# An antibody Fv against a DUF2188 domain-containing protein

The target was a DUF2188 domain-containing protein from Actinomycetes.

Target sequence (residues cited without a prefix): MSERHVVPDRATGGGWKVTGADSAESQTATQADAIDEAEQELRHSGGGELLIHGLRGQVCDKRLVQSRTEEA

Starting Fv (heavy chain H: and light chain L:, each numbered sequentially): VH: EVQLVQSGAEVKKPGSSVKVSCKASGGTFSSSAISWVRQAPGQGLEWMGGILPYWGTANYAQKFQGRVTITADESTSTAYMELSSLRSEDTAVYYCARVEFTITGTDEVSWGQGTLVTVSS VL: NFMLTQPHSVSESPGKTVTISCTRSSGDIAFYYVYWYQQRPGSAPTTVIYRRDKRASGVPDRFSGSIDSSSNSASLTISGLKTEDEADYYCQSSKRSFGDSVFGGGTKLTVL

Predicted complex (target, then binder):
């Protein structure tokens, strides 16, 4: 299973980004959009764990995301 | 180590409400999830709902939807569960349980000592 | 909704090994968090296993957790049974640490 993180994008001063070993490393304006992107990446890469970080870098939520390879 | 201390036992009449508190010490409260679980006499554990204190969002088991409200106060590191329209079958020990999130993703669970709520006419 | 099915009771002699099963009725167990709790009479539950197979702090290494996707089940295995292991054991499964959570019905372990 893969792992993705949604973190504050400190370089942009208000944005969010998705990180992980095989991530496209998308940047988004909102945390919600980064979460949606990270979940889509995980669904298409065999599923895995999503760690969502707050503004100070602390993990504030965790989810298991199921793979799409099991029937769509 | 995280410790959870719950409010004291309560005796309630049918139709009333009860609000149980769960104060956390240790760890970072906003980096956690708090669940409420009850256990009727001689029965198993039953999940009621939970909250992410950072977001203030709560989820509830369908059985309790509409009767339970779960809240959290970061300034006091305290979560609350309020159950309304009490019935005799709500007599149970009510537990809070806390998962602290770490940067490494560790999900160890801590339990409160339990709060006996007795509903009698 | 889904269910987690545990045997109602299991028993075994001191020094032996017991396995308690927890079968999920639907959805692939590989995509759920799984926890195991121990509850002794008159006490609050304590955590034995988190993240399917990780021992909680202070739990002896004779306790282990596992997942079997083919049977869609989790297992708690206790080797070298001691009389102090006599307790109720619950599994729990969820997509998140707090939401969409279900407990198994519990298993009473008797050490004879």
């Amino acid at each position: 299973m893969s792992e993705r993180h949604v973190v504050p994008d400190r370089a942009t001063g208000g944005g969010w980004k998705v990180t992980g070993a095989d991530s496209a490393e998308s940047q988004t304006a909102t945390q919600a959009d980064a979460i949606d992107e990270a979940e889509q990446e995980l669904r298409h890469s065999g599923g895995g764990e999503l760690l969502i970080h707050g503004l100070r870098g602390q993990v504030c939520d965790k989810r298991l995301v199921q793979s799409r390879t099991e029937e769509a | 180590e995280v410790q959870l201390v719950q409010s004291g036992a309560e005796v309630k009449k049918p139709g009333s409400s009860v609000k149980v508190s769960c104060k956390a010490s240790g760890g970072t409260f906003s980096s956690s999830a708090i669940s409420w679980v009850r256990q009727a006499p001689g029965q198993g554990l039953e999940w009621m709902g939970g909250i992410l204190p950072y977001w203030g969002t709560a989820n509830y088991a369908q059985k309790f939807q509409g009767r339970v409200t779960i809240t959290a106060d970061e300034s006091t590191s305290t979560a609350y569960m309020e159950l309304s329209s009490l019935r005799s079958e709500d007599t149970a020990v009510y537990y809070c349980a806390r998962v602290e999130f770490t940067i490494t993703g560790t999900d160890e669970v801590s339990w409160g000592q339990g709060t006996l709520v007795t509903v009698s006419s | 909704n889904f269910m987690l099915t545990q045997p109602h009771s299991v028993s075994e002699s001191p020094g032996k090994t017991v396995t308690i099963s927890c079968t999920r009725s639907s959805g692939d167990i590989a995509f759920y968090y799984v926890y195991w709790y121990q509850q002794r009479p008159g006490s609050a539950p304590t955590t034995v296993i988190y993240r399917r197979d990780k021992r909680a702090s202070g739990v002896p290494d004779r306790f282990s957790g596992s997942i079997d996707s083919s049977s869609n089940s989790a297992s708690l295995t206790i080797s070298g049974l001691k009389t102090e292991d006599e307790a109720d054991y619950y599994c729990q499964s969820s997509k998140r640490s707090f939401g969409d959570s279900v407990f198994g019905g519990g298993t009473k372990l008797t050490v004879l």

Every structure and every statement about binding below came from computation, and none from measurement.

## Design 1: L:Y33→L

In CDR-L1, L:Y33 hydrogen-bonded to the target's E49 and rested against E49, R63 and L64. When L:Y33→L was examined, predicted binding was essentially unaffected, and the starting design remained the best so far.

The leucine touched only L64. Elsewhere, H:W55 gained a hydrogen bond to D61 and L:R96 a main-chain bond with L64, while H:Y54 lost its bond to the backbone of L55. Hydrophobic contact with L64 may have sufficed here, or the gains may have offset the losses.

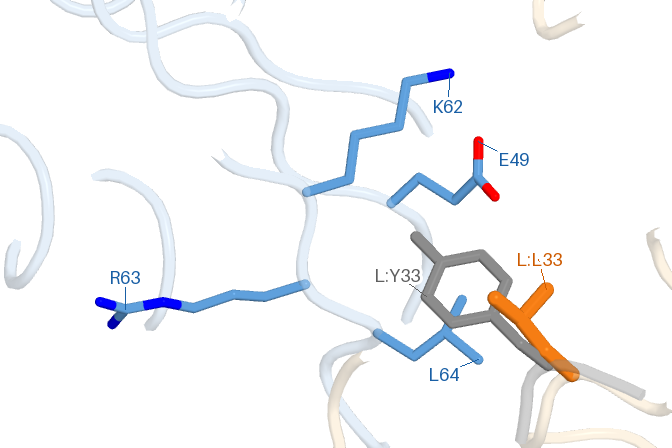
L:Y33→L beside E49, K62, R63 and L64, with the old side chain gray, the new one orange and the target's residues blue. These views use one predicted model apiece and draw its polar contacts as dashes; some don't hold up in repeat predictions, and the text doesn't count them.

## Design 2: L:F98→I

L:F98, in CDR-L3, had no lasting contact with the target. The predicted effect of L:F98→I on binding, judged against the starting design, was an improvement, and the mutation was carried forward.

Isoleucine made no lasting contact either, so the contacts did not explain the gain. The smaller side chain may have suited the conformation of the loop.

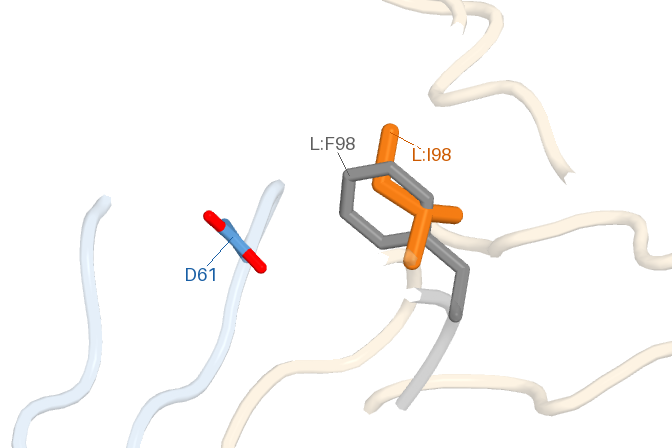
L:F98→I, shown with target residue D61.

## Design 3: H:I103→F

H:I103, in CDR-H3, lay against H53 on a target strand. The model suggested that H:I103→F left affinity lower than that of the best design so far, and isoleucine was retained.

Phenylalanine still met H53 but found no additional partner. Its larger, rigid ring probably fitted this site less comfortably than an aliphatic side chain.

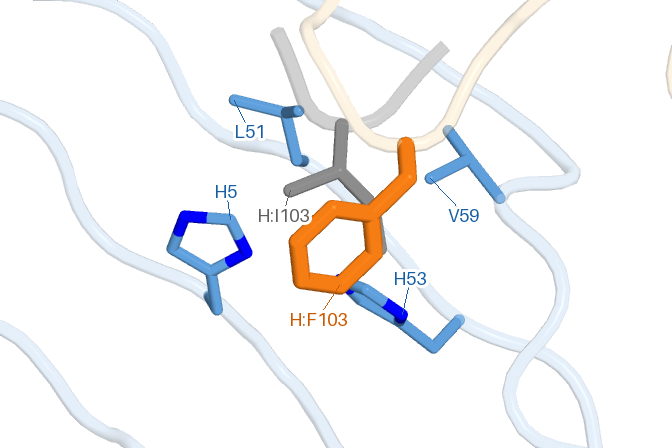
H:I103→F with target residues H5, L51, H53 and V59.

## Design 4: L:Y33→R

L:Y33→R put a positive charge in place of the tyrosine that contacted E49, R63 and L64. The predicted interface was far worse than that of the best design so far, and the mutation was dropped.

The complex could not be modelled reliably, so no new contacts could be assigned. Although arginine can pair with glutamate, E49 already had a partner in L:R51, and the target's K62 and R63 were nearby. Crowding of positive charges could explain why leucine was tolerated and arginine was not.

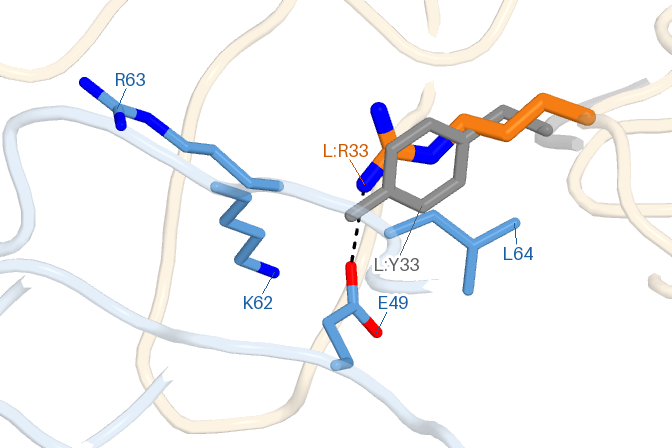
L:Y33→R with target residues E49, K62, R63 and L64.

## Design 5: H:S30→N

H:S30, in CDR-H1, only grazed R56, Q58 and C60. For the H:S30→N variant, predicted binding stayed about the same, and the best design so far kept its serine.

Asparagine brushed V59 and C60, and elsewhere L:F31 gained contact with V65. Exchanging small polar residues at the rim of the interface probably altered little.

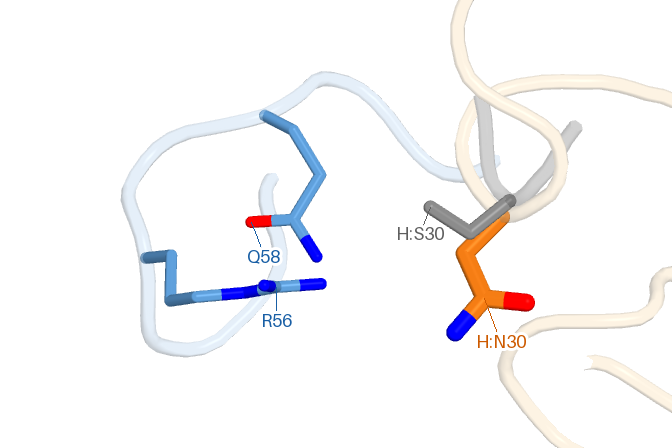
H:S30→N with target residues R56 and Q58.

## Design 6: H:I103→A and L:K95→G

H:I103→A shortened the side chain that met H53. L:K95→G changed a CDR-L3 residue that hydrogen-bonded to Q66 and, backbone to backbone, to L64. Relative to the best design so far, the pair was predicted to be detrimental to binding, and neither mutation was kept.

Alanine only skimmed L51 and V59, and glycine had no persistent contact. H:L52 also lost contact with D61, and L:Y33 and L:R96 drew away from R63. Reduced packing or a more flexible CDR-L3 could have been responsible, but the two effects could not be separated.

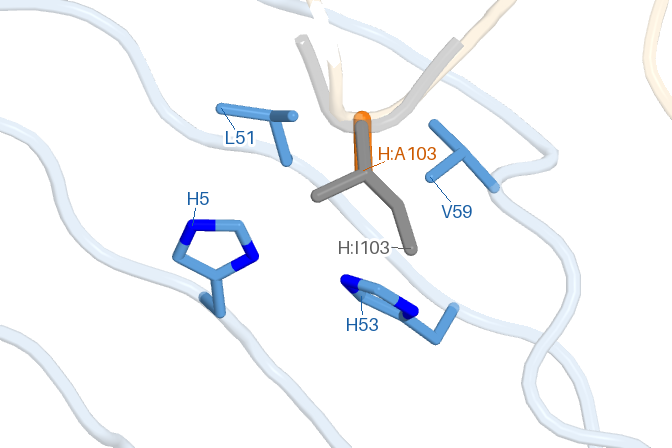
H:I103→A with target residues H5, L51, H53 and V59.

## Design 7: H:E100→L and L:F31→W

Here H:E100→L and L:F31→W were examined together. H:E100, in CDR-H3, had no stable target contact, whereas L:F31, in CDR-L1, lay against M1, G47 and Q66. Predicted binding was enhanced, and both mutations entered the best design so far.

Tryptophan kept the partners of phenylalanine and added V65. Leucine did not engage the target, while H:S30 gained a hydrogen bond to Q58. The broader indole ring plausibly covered more surface, but removing a charge from CDR-H3 may also have helped, so neither mutation could take sole credit.

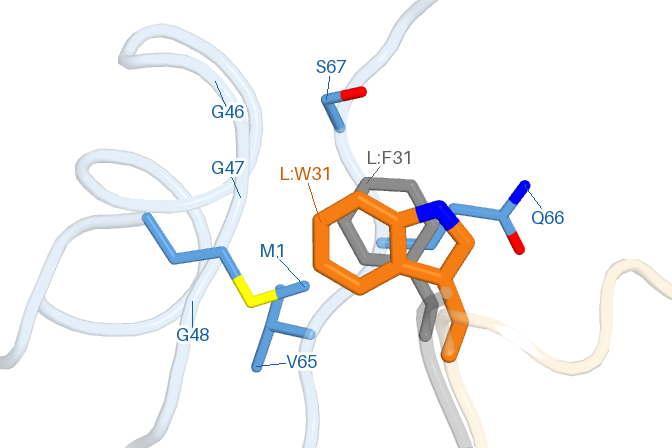
L:F31→W with target residues including M1, G47, V65 and Q66.

## Design 8: L:W31→F and L:K95→G

L:W31→F restored phenylalanine where tryptophan covered M1, G47, V65 and Q66. L:K95→G removed a lysine that by now only brushed R63, L64 and Q66. Their computed effect on binding was a reduction, and the best design so far was unchanged.

Phenylalanine contacted M1 and E70, and glycine nothing consistently. H:W55 lost contact with Q31, H:T102 lost a backbone hydrogen bond to K62, and H:D107 moved away from E49. The result was consistent with a preference for the larger ring, although the glycine, also present in design 6, could equally have caused it.

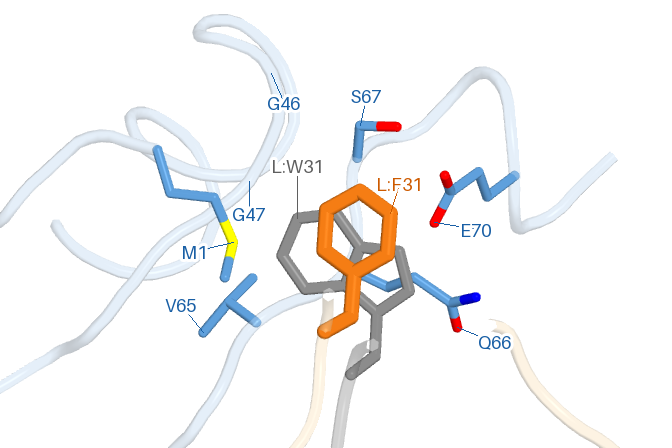
L:W31→F with target residues including M1, G47, V65, Q66 and E70.

## Design 9: H:W55→R

H:W55, in CDR-H2, sat against Q31, I52 and D61, spanning a target helix and the neighboring strands. The model suggested that H:W55→R left affinity lower than before, so tryptophan stayed.

Arginine made only glancing contact with Q31, I35 and I52, and formed no salt bridge with D61. A flexible, charged side chain was probably a poor substitute for a broad ring on this partly hydrophobic patch.

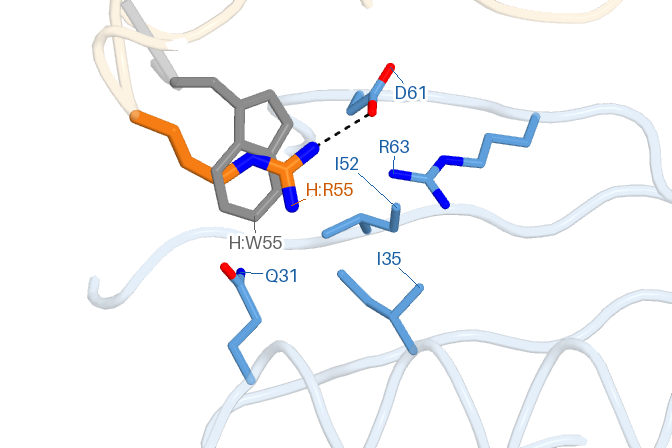
H:W55→R with target residues Q31, I35, I52, D61 and R63.

## Design 10: H:L52→Y

H:L52, also in CDR-H2, leaned on D61. With H:L52→Y, the predicted interface was about equal to that of the best design so far, and the mutation was not adopted.

Tyrosine met the same aspartate, and H:I103 gained contact with V59. The position apparently had room for a ring but drew no clear benefit from it.

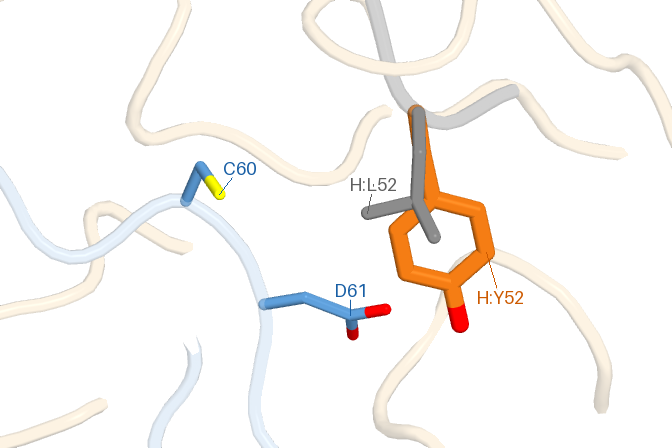
H:L52→Y with target residues C60 and D61.

## Design 11: L:A30→M

L:A30, in CDR-L1, made only faint contact with M1. For the L:A30→M variant, modelled binding persisted essentially unchanged, and alanine was retained.

Methionine merely grazed L64, and H:D107 no longer lay near the like-charged E49. The longer side chain probably remained too exposed to add useful packing.

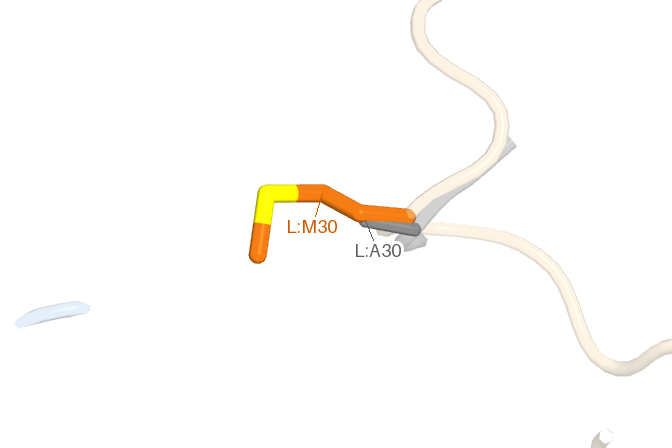
L:A30→M, with no target residue near enough to be drawn.

## Design 12: L:K95→Q

L:K95→Q removed the charge from the lysine lying loosely beside R63, L64 and Q66. Relative to the best design so far, it was predicted to be neutral for binding and was not carried forward.

Glutamine made no lasting contact, while H:I103 picked up V59. The charge thus seemed dispensable. If glycine contributed to the losses in designs 6 and 8, backbone flexibility was the likelier cause.

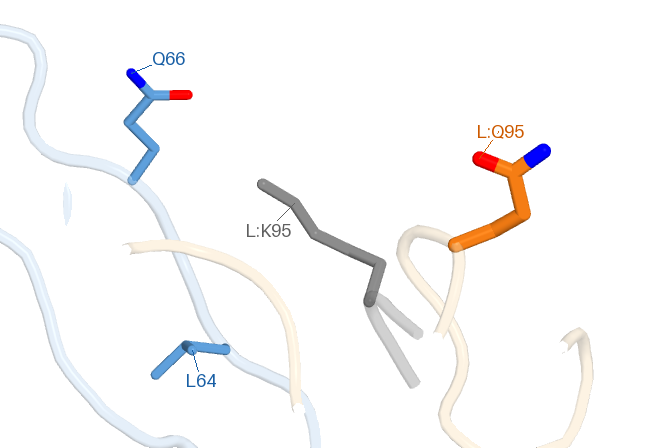
L:K95→Q with target residues L64 and Q66.

## Design 13: H:L52→D and H:F101→W

Here H:L52→D and H:F101→W were examined together. H:L52 touched D61, and H:F101, in CDR-H3, lay along V59, C60, D61 and K62. Predicted binding was greatly diminished, and both mutations were discarded.

Aspartate lost contact with the target, whereas tryptophan kept the partners of phenylalanine. The hydrogen bonds from H:S30 to Q58 and from H:T102 to K62 disappeared, and H:D107 moved away from E49. Repulsion between the new aspartate and D61 was plausible, as was strain from the bulkier ring, but neither was tested alone.

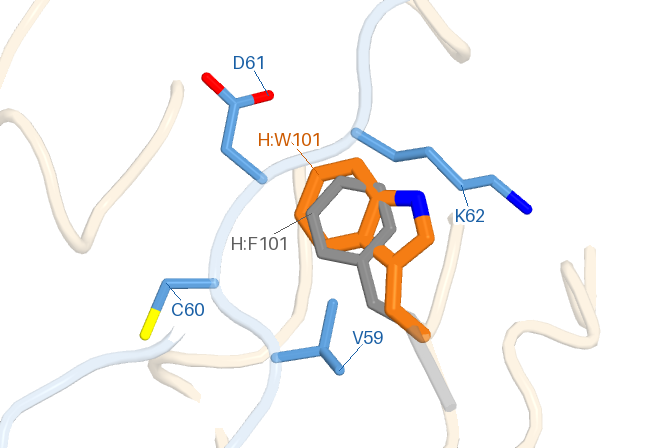
H:F101→W with target residues V59, C60, D61 and K62.

## Design 14: H:F101→T

H:F101→T replaced the ring lying along V59 to K62 with a small polar side chain. Its predicted effect on binding, judged against the best design so far, was a large reduction, and phenylalanine was kept.

No dependable bound arrangement emerged. Threonine was probably too small to cover this stretch, which suggested that the phenyl ring anchored the interface.

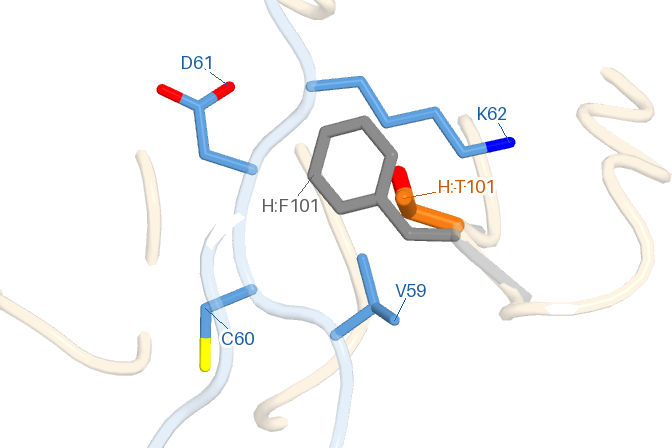
H:F101→T with target residues V59, C60, D61 and K62.

## Design 15: L:G99→S

L:G99, in CDR-L3, had no persistent target contact. The model suggested that L:G99→S left affinity higher than before, and this variant became the best design so far.

Serine did not engage the target either. L:Y33 gained contact with K62 and H:D107 moved away from E49, but L:R96 approached the like-charged R43 and H:T102 lost its backbone bond to K62. These mixed shifts gave no clear explanation. Serine allows fewer backbone conformations than glycine and may have steadied the loop.

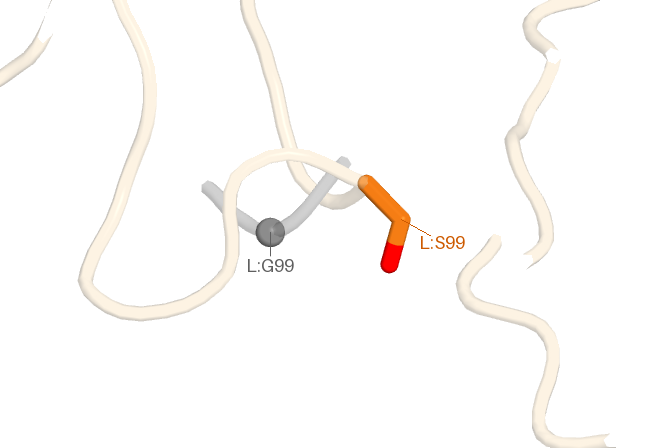
L:G99→S, with no target residue close enough to appear.

## Design 16: H:I103→V

H:I103 now rested against both H53 and V59. With H:I103→V, the computed interface was roughly equal to that of the best design so far, and isoleucine remained.

Valine kept V59 but no longer reached H53. Together with the result for phenylalanine, this suggested that a compact, branched side chain mattered more than contact with H53 itself.

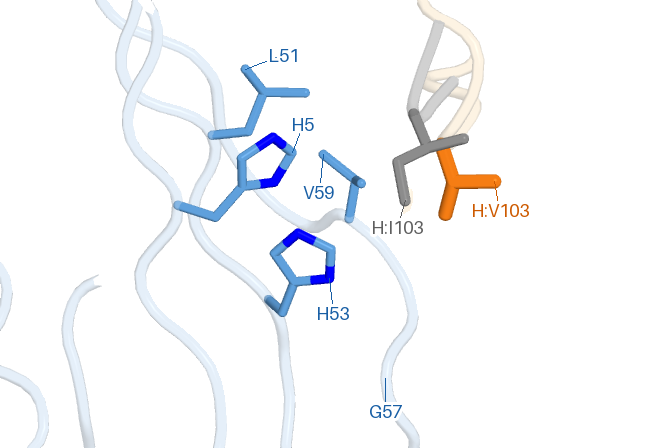
H:I103→V with target residues H5, L51, H53, G57 and V59.

## The final design and what the target wants

The best design overall was design 15, which carried L:F98→I, H:E100→L, L:F31→W and L:G99→S. It was predicted to bind far better than the starting Fv, and its interface was modelled with confidence.

Final sequence: VH: EVQLVQSGAEVKKPGSSVKVSCKASGGTFSSSAISWVRQAPGQGLEWMGGILPYWGTANYAQKFQGRVTITADESTSTAYMELSSLRSEDTAVYYCARVLFTITGTDEVSWGQGTLVTVSS VL: NFMLTQPHSVSESPGKTVTISCTRSSGDIAWYYVYWYQQRPGSAPTTVIYRRDKRASGVPDRFSGSIDSSSNSASLTISGLKTEDEADYYCQSSKRSISDSVFGGGTKLTVL

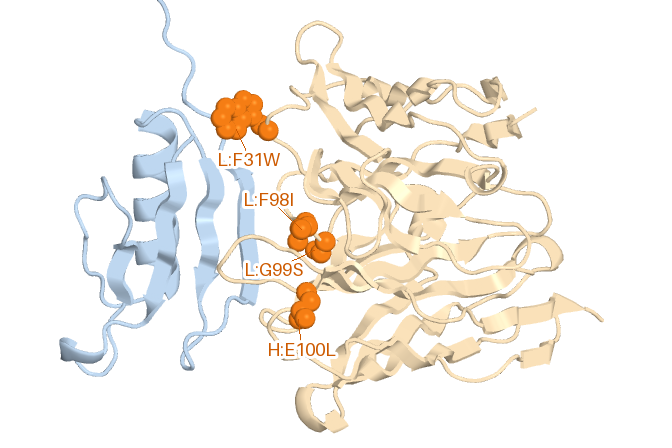
The whole final complex, with the target pale blue, the binder pale orange and the side chains that differ from the start as orange spheres.

The predictions favored aromatic coverage of the target segment from V59 to Q66. On the heavy chain, this meant H:F101 along V59 to K62 and H:W55 against I35 and D61, supported by isoleucine or valine at H:103 and leucine or tyrosine at H:52. On the light chain, they favored tyrosine or leucine at L:33, beside L64, and probably tryptophan at L:31, although that position was never changed alone. Away from direct contact, they preferred L:I98 and L:S99 in CDR-L3.

Salt bridges joined H:D107 to K62, L:R51 to E49 and L:R96 to E39 in the final model, and hydrogen bonds linked H:Y54 to Q31 and H:S31 to the backbone of V59. No mutation probed these binder residues.

The predictions argued against arginine at L:33 or H:55, threonine at H:101 and phenylalanine at H:103. Aspartate at H:52, tryptophan at H:101, alanine at H:103 and glycine at L:95 also called for caution, though each was seen only alongside another mutation.